A binder for this site on an EthD family reductase from Chloroflexota has a mixed surface to cover. Nonpolar side chains from helices and strands lie beside acids and amides, so burying the former risks stripping water from the latter without supplying new partners.

Target sequence: MYKLVIIVPRQSVIHSLQEHWPKFLHLAERMPGLVRESHTRPHTYLYGMQRLELIQEFYFPDLPALEAALLSDVGQAAGSMLQEITGGRVTVLIAEHMEASLPIEATDAA

Starting minibinder, 85 residues: MSKREKERIRSVIILALFNKEAARELADIYDNASEEEKEQFRRDVEEIARKYKLKGKQKRALEKIEKMVESGDGAKYVEAIIAEL

Predicted starting complex, target first:
């Protein structure tokens, strides 16, 4: 599975972000081939210098599907909107996503 | 050229259509690419332009990337690509 990962730093044009993020999500959710999405807001940092506002993820069956989604009319519009609401102060990456339940001996049962 | 290397080339091109830092990375990767990889860049750019109906910023950025791969010089075109984004 492949995913598009959007990482928004804290202090990135916060008023524009709050106002427009729901509209961005509504648009981006219409990308063809989208399997699922996730929205993560950091709660507490154990350590680290970089502070994030949110992490948004969009999941696709494979890399060709993700790329076609980005290049679709919806994907182009969503990408332009993201650039506008973040002022380009955003990290966007394509990642291979692999997950498993612990079907083999658990490494940490605590 | 491996499947993973071909996928990276296409992904780098696509991401460069949406973000200035990604466009800088594209130009740097292109300038450090082998002749085989540069030919793959050219093929992928042509395929994307043919297959997808790009508009606005994405269309103009791709037109500059087309000039980059025609010239063989990423550094020469990086600012022109970024200017569209």
């Amino acid at each position: 599975m492949y995913k598009l990962v959007i990482i928004v730093p804290r202090q990135s044009v916060i008023h524009s972000l709050q106002e427009h993020w729901p509209k961005f999500l509504h648009l981006a959710e219409r990308m063809p081939g989208l399997v699922r999405e996730s929205h993560t807001r950091p709660h507490t940092y154990l350590y680290g210098m970089q502070r994030l506002e949110l992490i948004q993820e969009f999941y696709f069956p494979d890399l060709p599907a993700l790329e076609a989604a980005l290049l679709s009319d919806v994907g182009q519009a969503a990408g332009s909107m993201l650039q506008e609401i973040t002022g380009g102060r955003v990290t966007v990456l394509i990642a291979e996503h692999m997950e498993a339940s612990l079907p083999i001996e658990a490494t940490d049962a605590a | 050229m491996s499947k993973r290397e071909k996928e990276r080339i296409r992904s780098v091109i696509i991401l460069a259509l949406f973000n200035k830092e990604a466009a800088r990375e594209l130009a740097d990767i292109y300038d450090n690419a082998s002749e085989e990889e540069k030919e793959q860049f050219r093929r992928d750019v042509e395929e994307i332009a043919r297959k997808y109906k790009l508009k606005g910023k994405q269309k103009r950025a791709l037109e500059k990337i087309e000039k980059m791969v025609e010239s063989g010089d990423g550094a020469k075109y990086v600012e022109a690509i970024i200017a569209e984004l």

At the start, the binder's first helix lies against target Leu63, Glu67, Leu70, Leu71 and Ile94, while a binder loop meets target Ala68, Leu71 and Gln76. All structures and binding effects here are computed, not measured. Each trial mutates the incumbent, the best binder design so far.

## Trial 1: Positions 14 and 18

Consider isoleucine 14 to histidine and phenylalanine 18 to glutamine. The isoleucine rests on target Glu67, Leu70 and Leu71, the phenylalanine on target Leu70, Gln76 and Gly79. Do these mutations raise, lower or preserve predicted binding?

Result: They lower it greatly. The variant has no reliable bound arrangement, probably because polar groups now face the target's leucines, though either mutation could be responsible.

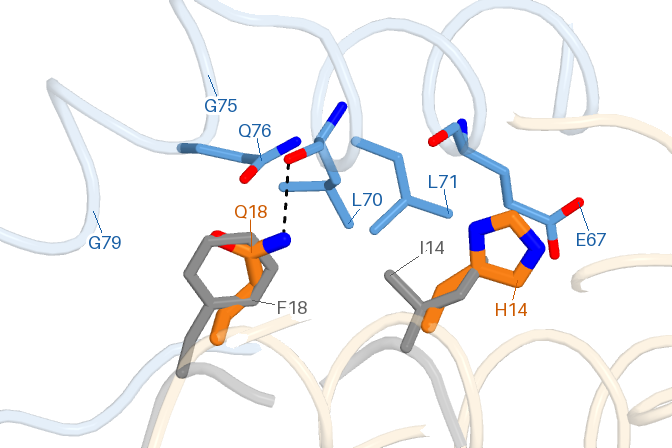
Isoleucine 14 to histidine and phenylalanine 18 to glutamine (old side chains gray, new orange) are shown by target Leu70, Leu71 and Gln76 (blue). These views use one predicted model apiece and draw its polar contacts as dashes; the text goes by what most predictions agree on, which may be fewer bonds.

## Trial 2: Positions 53, 55 and 85

The mutations are lysine 53 to glutamate, lysine 55 to asparagine and leucine 85 to aspartate. Both lysines make backbone hydrogen bonds to target Gln76; the leucine grazes target Gln83. How is the variant predicted to fare?

Result: It fares worse. Binder Asn55 keeps its bond, but Glu53 only brushes target Asp73 and Gln76. That loss, or the added negative charge, may outweigh binder Phe18's new contacts with target Leu4 and Val92.

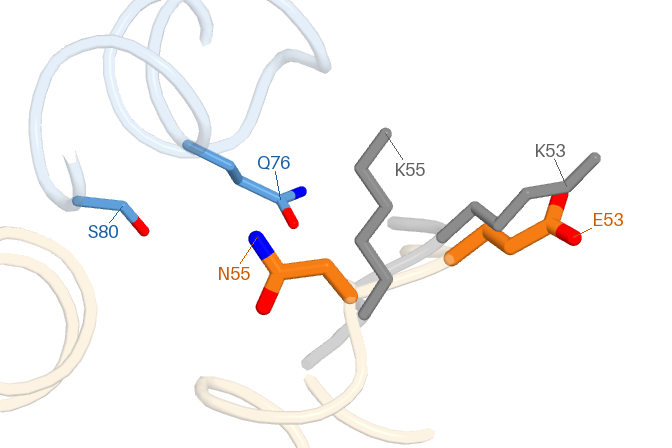
Lysine 53 to glutamate and lysine 55 to asparagine appear near target Gln76 and Ser80.

## Trial 3: Positions 14 and 21

Binder Ile14 touches target Glu67, Leu70 and Leu71, while binder Glu21, in a loop, has no lasting partner. Is isoleucine 14 to valine with glutamate 21 to glutamine expected to enhance or reduce affinity?

Result: It is expected to enhance it, and both mutations carry forward. Binder Val14 keeps the same neighbours, and binder Tyr52 gains a hydrogen bond to target Glu67, although two hydrogen bonds elsewhere disappear. The smaller side chain may seat better, or removing a charge may help.

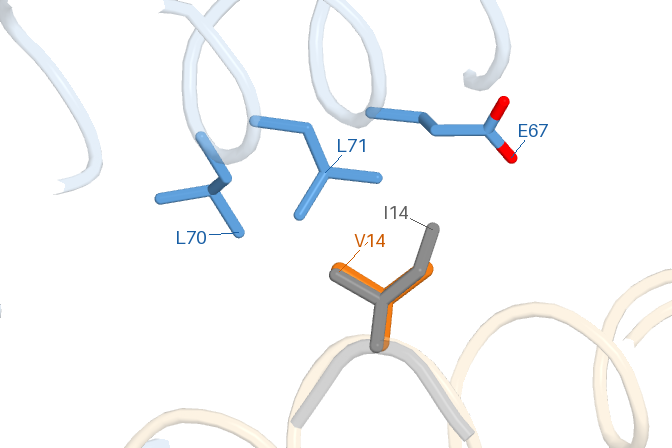
Isoleucine 14 to valine appears against target Glu67, Leu70 and Leu71.

## Trial 4: Positions 11, 18 and 54

Consider serine 11 to valine, phenylalanine 18 to leucine and leucine 54 to isoleucine. The serine skims target Leu63 and Ile94, the ring covers target Leu70, Leu71 and Gly79, and binder Leu54 meets target Leu71. Does predicted binding rise, fall or hold?

Result: It falls sharply. Binder Val11 engages its neighbours more fully and Ile54 keeps its partner, but Leu18 reaches only target Leu70. Lost ring coverage is a plausible cause.

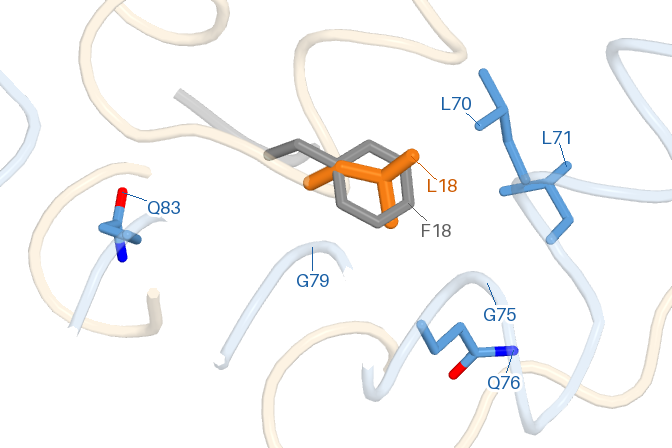
Phenylalanine 18 to leucine appears by target Leu70, Leu71 and Gly79.

## Trial 5: Positions 7, 15 and 51

Binder Glu7 hydrogen-bonds to target Tyr2 and touches Leu63, binder Leu15 rests on target Leu93 and Ile94, and binder Lys51 grazes target Glu67. How do glutamate 7 to leucine, leucine 15 to aspartate and lysine 51 to glutamate fare together in prediction?

Result: They fare far worse, with no dependable placement. Setting carboxylates against a nonpolar strand and beside another acid is probably costly.

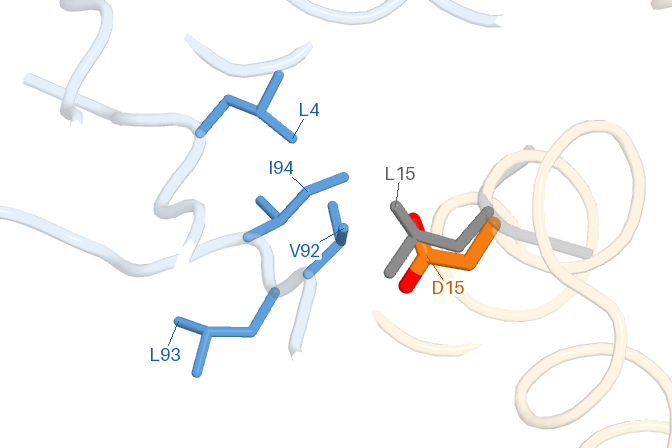
Leucine 15 to aspartate is overlaid on the earlier design's pose, near target Leu93 and Ile94.

## Trial 6: Position 82

Binder Ile82, in the fifth helix, makes no persistent target contact. Is isoleucine 82 to leucine expected to enhance or reduce affinity?

Result: It is expected to enhance it, and the variant becomes the incumbent. The leucine has no regular target partner either. Binder Gln21 now touches target Gly88, while binder Lys55 loses its backbone bond to target Gln76. These contacts do not explain the gain; internal repacking might.

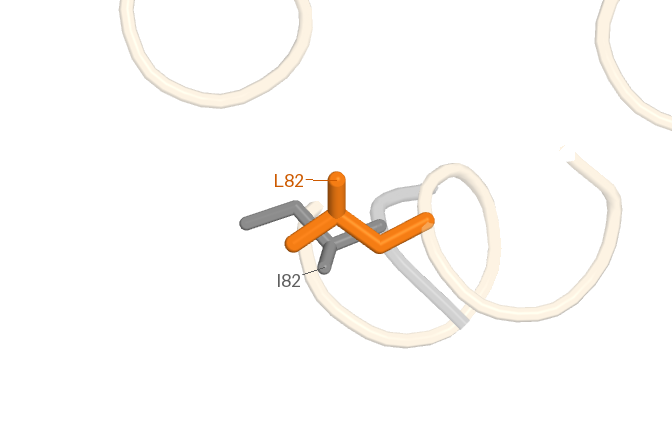
Isoleucine 82 to leucine appears with no target residue close enough to draw.

## Trial 7: Positions 15 and 18

Consider leucine 15 to lysine and phenylalanine 18 to leucine. Binder Leu15 contacts target Ile94, and the ring sits among target Leu4, Leu70, Gly75, Gly79 and Val92. Is modelled binding raised, lowered or preserved?

Result: It is greatly lowered. The binder shifts, its Lys15 finds no stable partner, and its Leu18 retains only target Leu70. Both mutations probably leave nonpolar target surface uncovered.

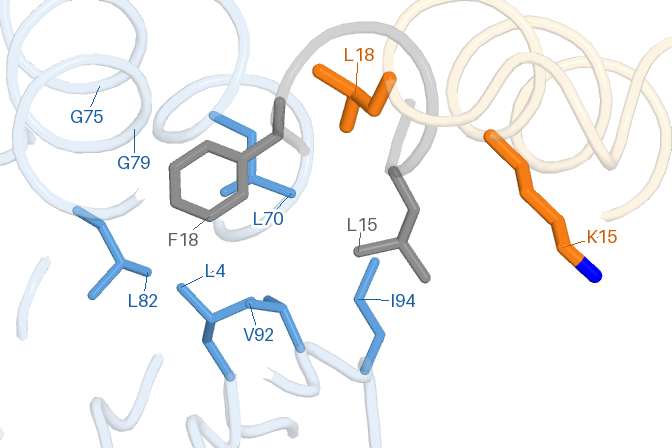
Leucine 15 to lysine and phenylalanine 18 to leucine appear with target Leu4, Leu70, Val92 and Ile94.

## Trial 8: Position 57

Binder Lys57, in the fourth helix, has no consistent target contact. How is lysine 57 to arginine predicted to fare against the incumbent?

Result: It fares worse. The arginine only brushes target Ser80 and Gln83. Despite gains elsewhere, binder Leu17, Lys20 and Gln21 lose their respective contacts with target Leu71, Gln83 and Gly88. The bulkier charged group may unsettle this edge of the interface.

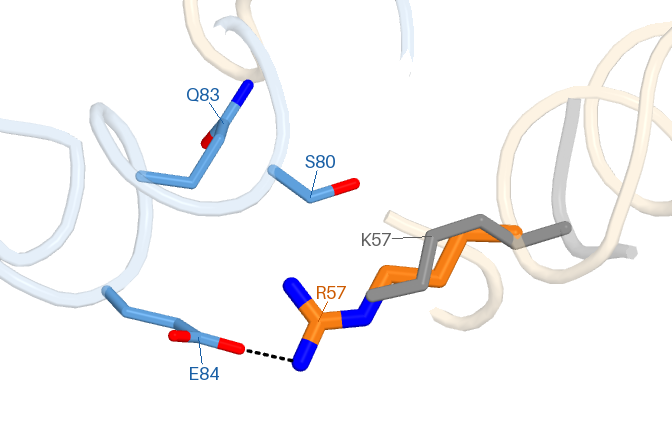
Lysine 57 to arginine appears near target Ser80, Gln83 and Glu84.

## Trial 9: Positions 14, 18 and 51

Binder Val14 meets target Glu67, Leu70 and Leu71, binder Phe18 bridges target helix and strand residues, and binder Lys51 skims target Glu67. Are valine 14 to isoleucine, phenylalanine 18 to leucine and lysine 51 to phenylalanine together expected to enhance or reduce affinity?

Result: They are expected to reduce it severely, and no trustworthy pose emerges. Earlier variants with binder Leu18 still adopt a pose, so the other mutations may compound the ring's loss.

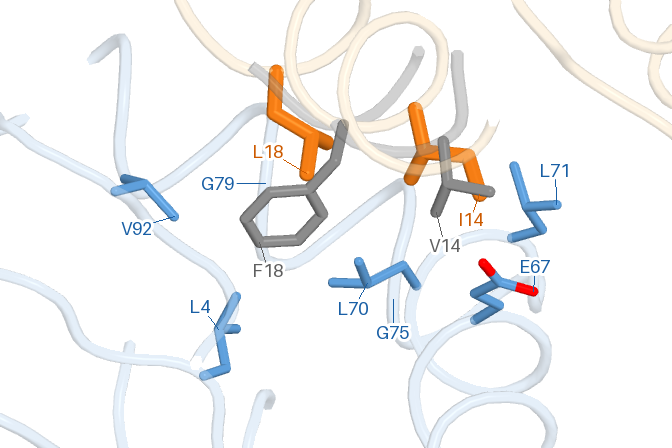
Valine 14 to isoleucine and phenylalanine 18 to leucine appear by target Leu4, Glu67, Leu70 and Leu71.

## Trial 10: Positions 20, 47 and 78

Consider lysine 20 to threonine, glutamate 47 to aspartate and valine 78 to isoleucine. The loop lysine leans on target Gln83; the other two, in helices, lack regular target contacts. Does this raise, lower or preserve predicted binding?

Result: It raises it, and all three carry forward. Binder Thr20 and the backbone of binder Phe18 hydrogen-bond to target Gln83, and binder Gln21 bonds to the backbone of target Gly88. The short hydroxyl side chain may organise this polar edge, though its contribution is not isolated.

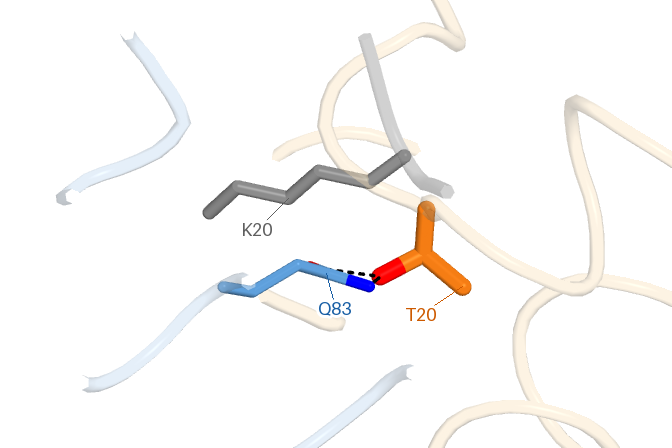
Lysine 20 to threonine appears beside target Gln83.

## Trial 11: Positions 14, 21 and 54

Binder Val14 contacts target Glu67, Leu70 and Leu71, binder Gln21 bonds to target Gly88, and binder Leu54 spans target Leu71 and Gln76. How do valine 14 to isoleucine, glutamine 21 to glutamate and leucine 54 to isoleucine fare in prediction?

Result: They fare far worse. Binder Ile14 keeps its neighbours, Glu21 loses the bond, and Ile54 retains only target Leu71. Glutamate cannot donate a hydrogen bond to a backbone carbonyl, which may explain part of the drop.

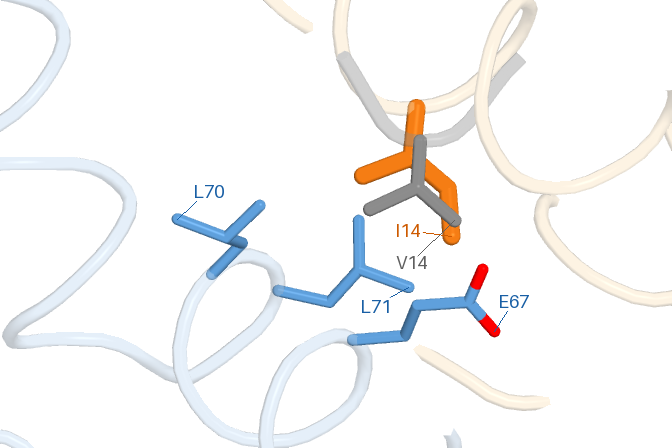
Valine 14 to isoleucine appears against target Glu67, Leu70 and Leu71.

## Trial 12: Position 18

Binder Phe18 nestles among target Leu4, Leu70, Gly79, Leu82 and Val92. Is phenylalanine 18 to alanine expected to enhance or reduce affinity?

Result: It is expected to reduce it greatly. Alanine scarcely reaches target Leu70 and Gly79, and binder Thr20 loses its bond to target Gln83. This lone mutation suggests that the ring both fills a nonpolar pocket and steadies nearby contacts.

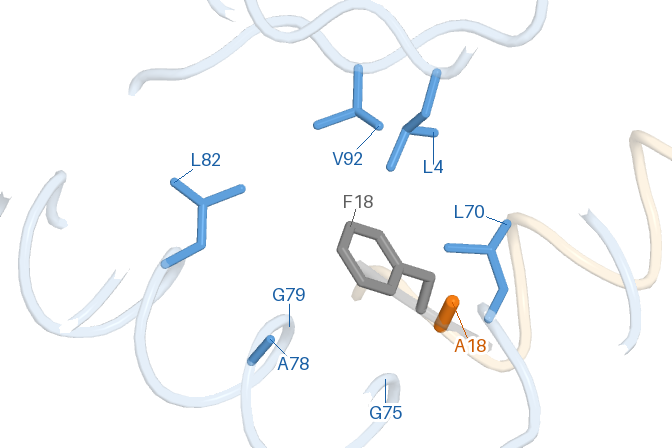
Phenylalanine 18 to alanine appears among target Leu4, Leu70, Gly79, Leu82 and Val92.

## Trial 13: Positions 15 and 52

Consider leucine 15 to tryptophan and tyrosine 52 to methionine. The leucine covers target Leu93 and Ile94; the tyrosine hydrogen-bonds to target Glu67 and lies over Ala68 and Leu71. Does computed binding rise, fall or hold?

Result: It falls steeply, leaving no reliable pose. Tryptophan may be too bulky for the strand surface, and methionine lacks tyrosine's ring and hydroxyl; either could be responsible.

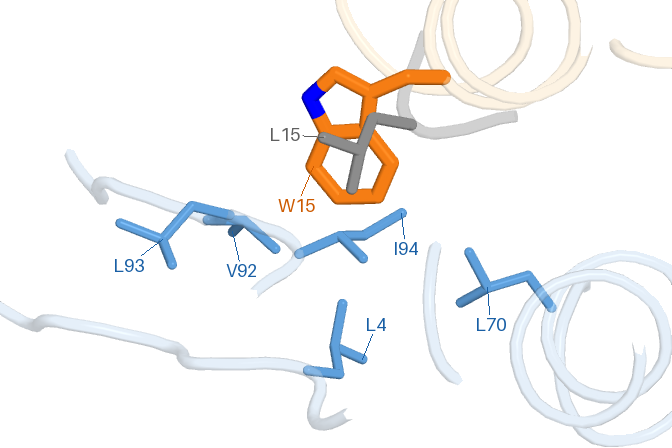
Leucine 15 to tryptophan appears by target Val92, Leu93 and Ile94.

## Trial 14: Positions 48 and 52

Binder Ile48, in the third helix, grazes target Leu71, and binder Tyr52 engages target Glu67, Ala68 and Leu71. How are isoleucine 48 to proline and tyrosine 52 to aspartate predicted to fare?

Result: They fare far worse, and the binder's placement becomes uncertain. Proline may break the helix, while aspartate may repel target Glu67.

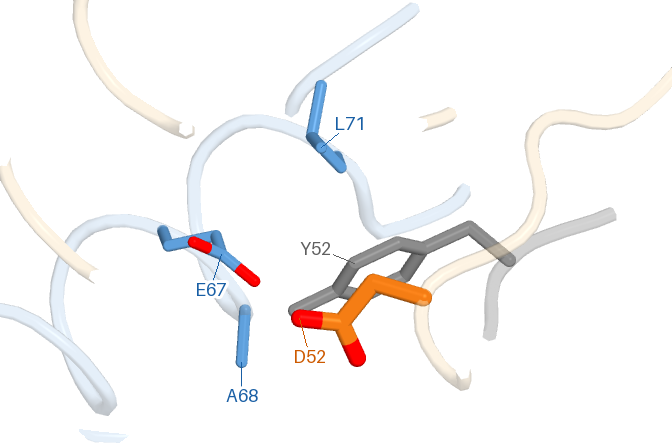
Tyrosine 52 to aspartate is overlaid on the earlier design's pose, near target Glu67, Ala68 and Leu71.

## Trial 15: Position 48

Binder Ile48 touches target Leu71 only lightly. Is isoleucine 48 to valine expected to enhance or reduce affinity?

Result: It is expected to reduce it greatly. Valine keeps the light touch, but binder Leu17 leaves target Leu71, and binder Phe18 and Gln21 lose their bonds to target Gln83 and Gly88. The direct contact does not explain this; the missing carbon may support the binder's own packing.

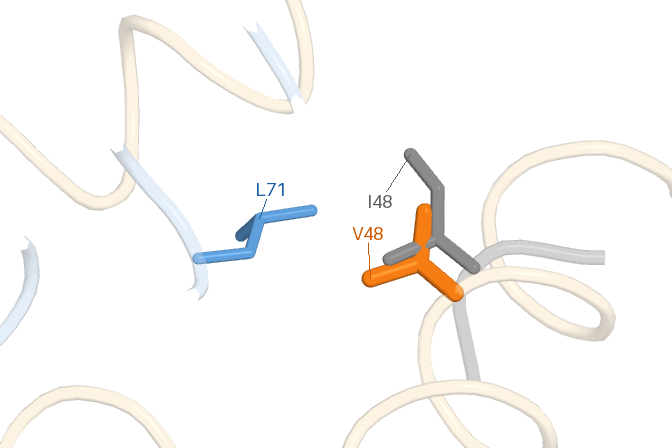
Isoleucine 48 to valine appears near target Leu71.

## Trial 16: Positions 7 and 54

Consider glutamate 7 to aspartate and leucine 54 to methionine. The glutamate touches target Leu63, the leucine target Leu71 and Gln76. Does the pair raise, lower or preserve predicted binding?

Result: It roughly preserves it, and the incumbent stays. Both replacements keep those contacts, probably because their chemistry is similar, although binder Lys51 loses a salt bridge to target Glu67.

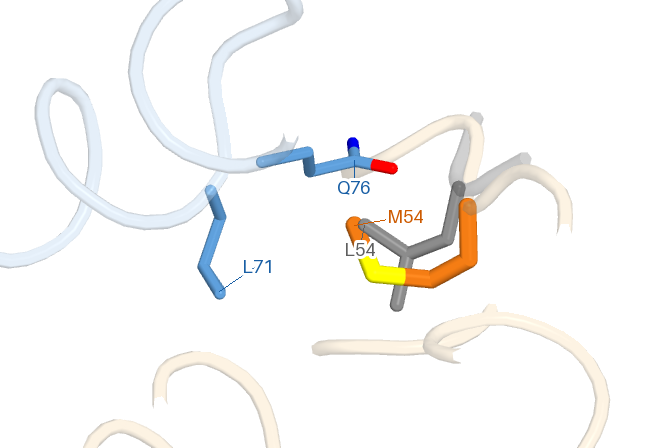
Leucine 54 to methionine appears beside target Leu71 and Gln76.

## What the predictions favor

The best design comes from trial 10 and is predicted to bind far better than the start. It carries Val14, Thr20, Gln21, Asp47, Ile78 and Leu82, and its interface is modelled with confidence.

Final sequence: MSKREKERIRSVIVLALFNTQAARELADIYDNASEEEKEQFRRDVEDIARKYKLKGKQKRALEKIEKMVESGDGAKYIEAILAEL

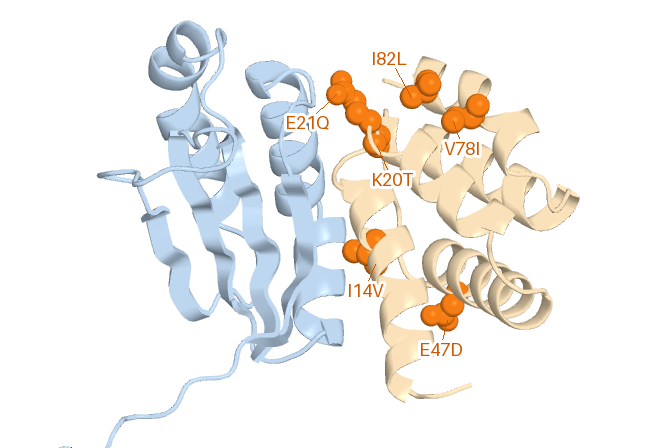
The final complex shows the target in pale blue and the binder in pale orange, with side chains changed from the start as orange spheres.

The predictions favor a nonpolar centre on the binder's first helix: an aromatic ring at 18 between target Leu4, Leu70 and Val92, a compact valine at 14 against target Leu70 and Leu71, and leucine at 15 over target Leu93 and Ile94. Only the ring is tested alone. Nearby, binder Tyr52 offers both a ring and a hydrogen bond to target Glu67, and position 54 appears to accept leucine or methionine.

At the rim, the favored design places neutral hydrogen-bonding side chains at 20 and 21, facing target Gln83 and Gly88. Binder Arg10 and Lys51 pair with target Glu67, binder Lys55 with target Asp73, and binder Gln58 with target Gln76 and Ser80. Behind the interface, the predictions prefer isoleucine to valine at 48 and leucine to isoleucine at 82.

They disfavor shrinking binder residue 18 or 48, and arginine at 57. With less certainty, because these mutations come in combinations, they also disfavor charge or great bulk at 15, replacing the tyrosine at 52, and adding acids near target Glu67 or Asp73.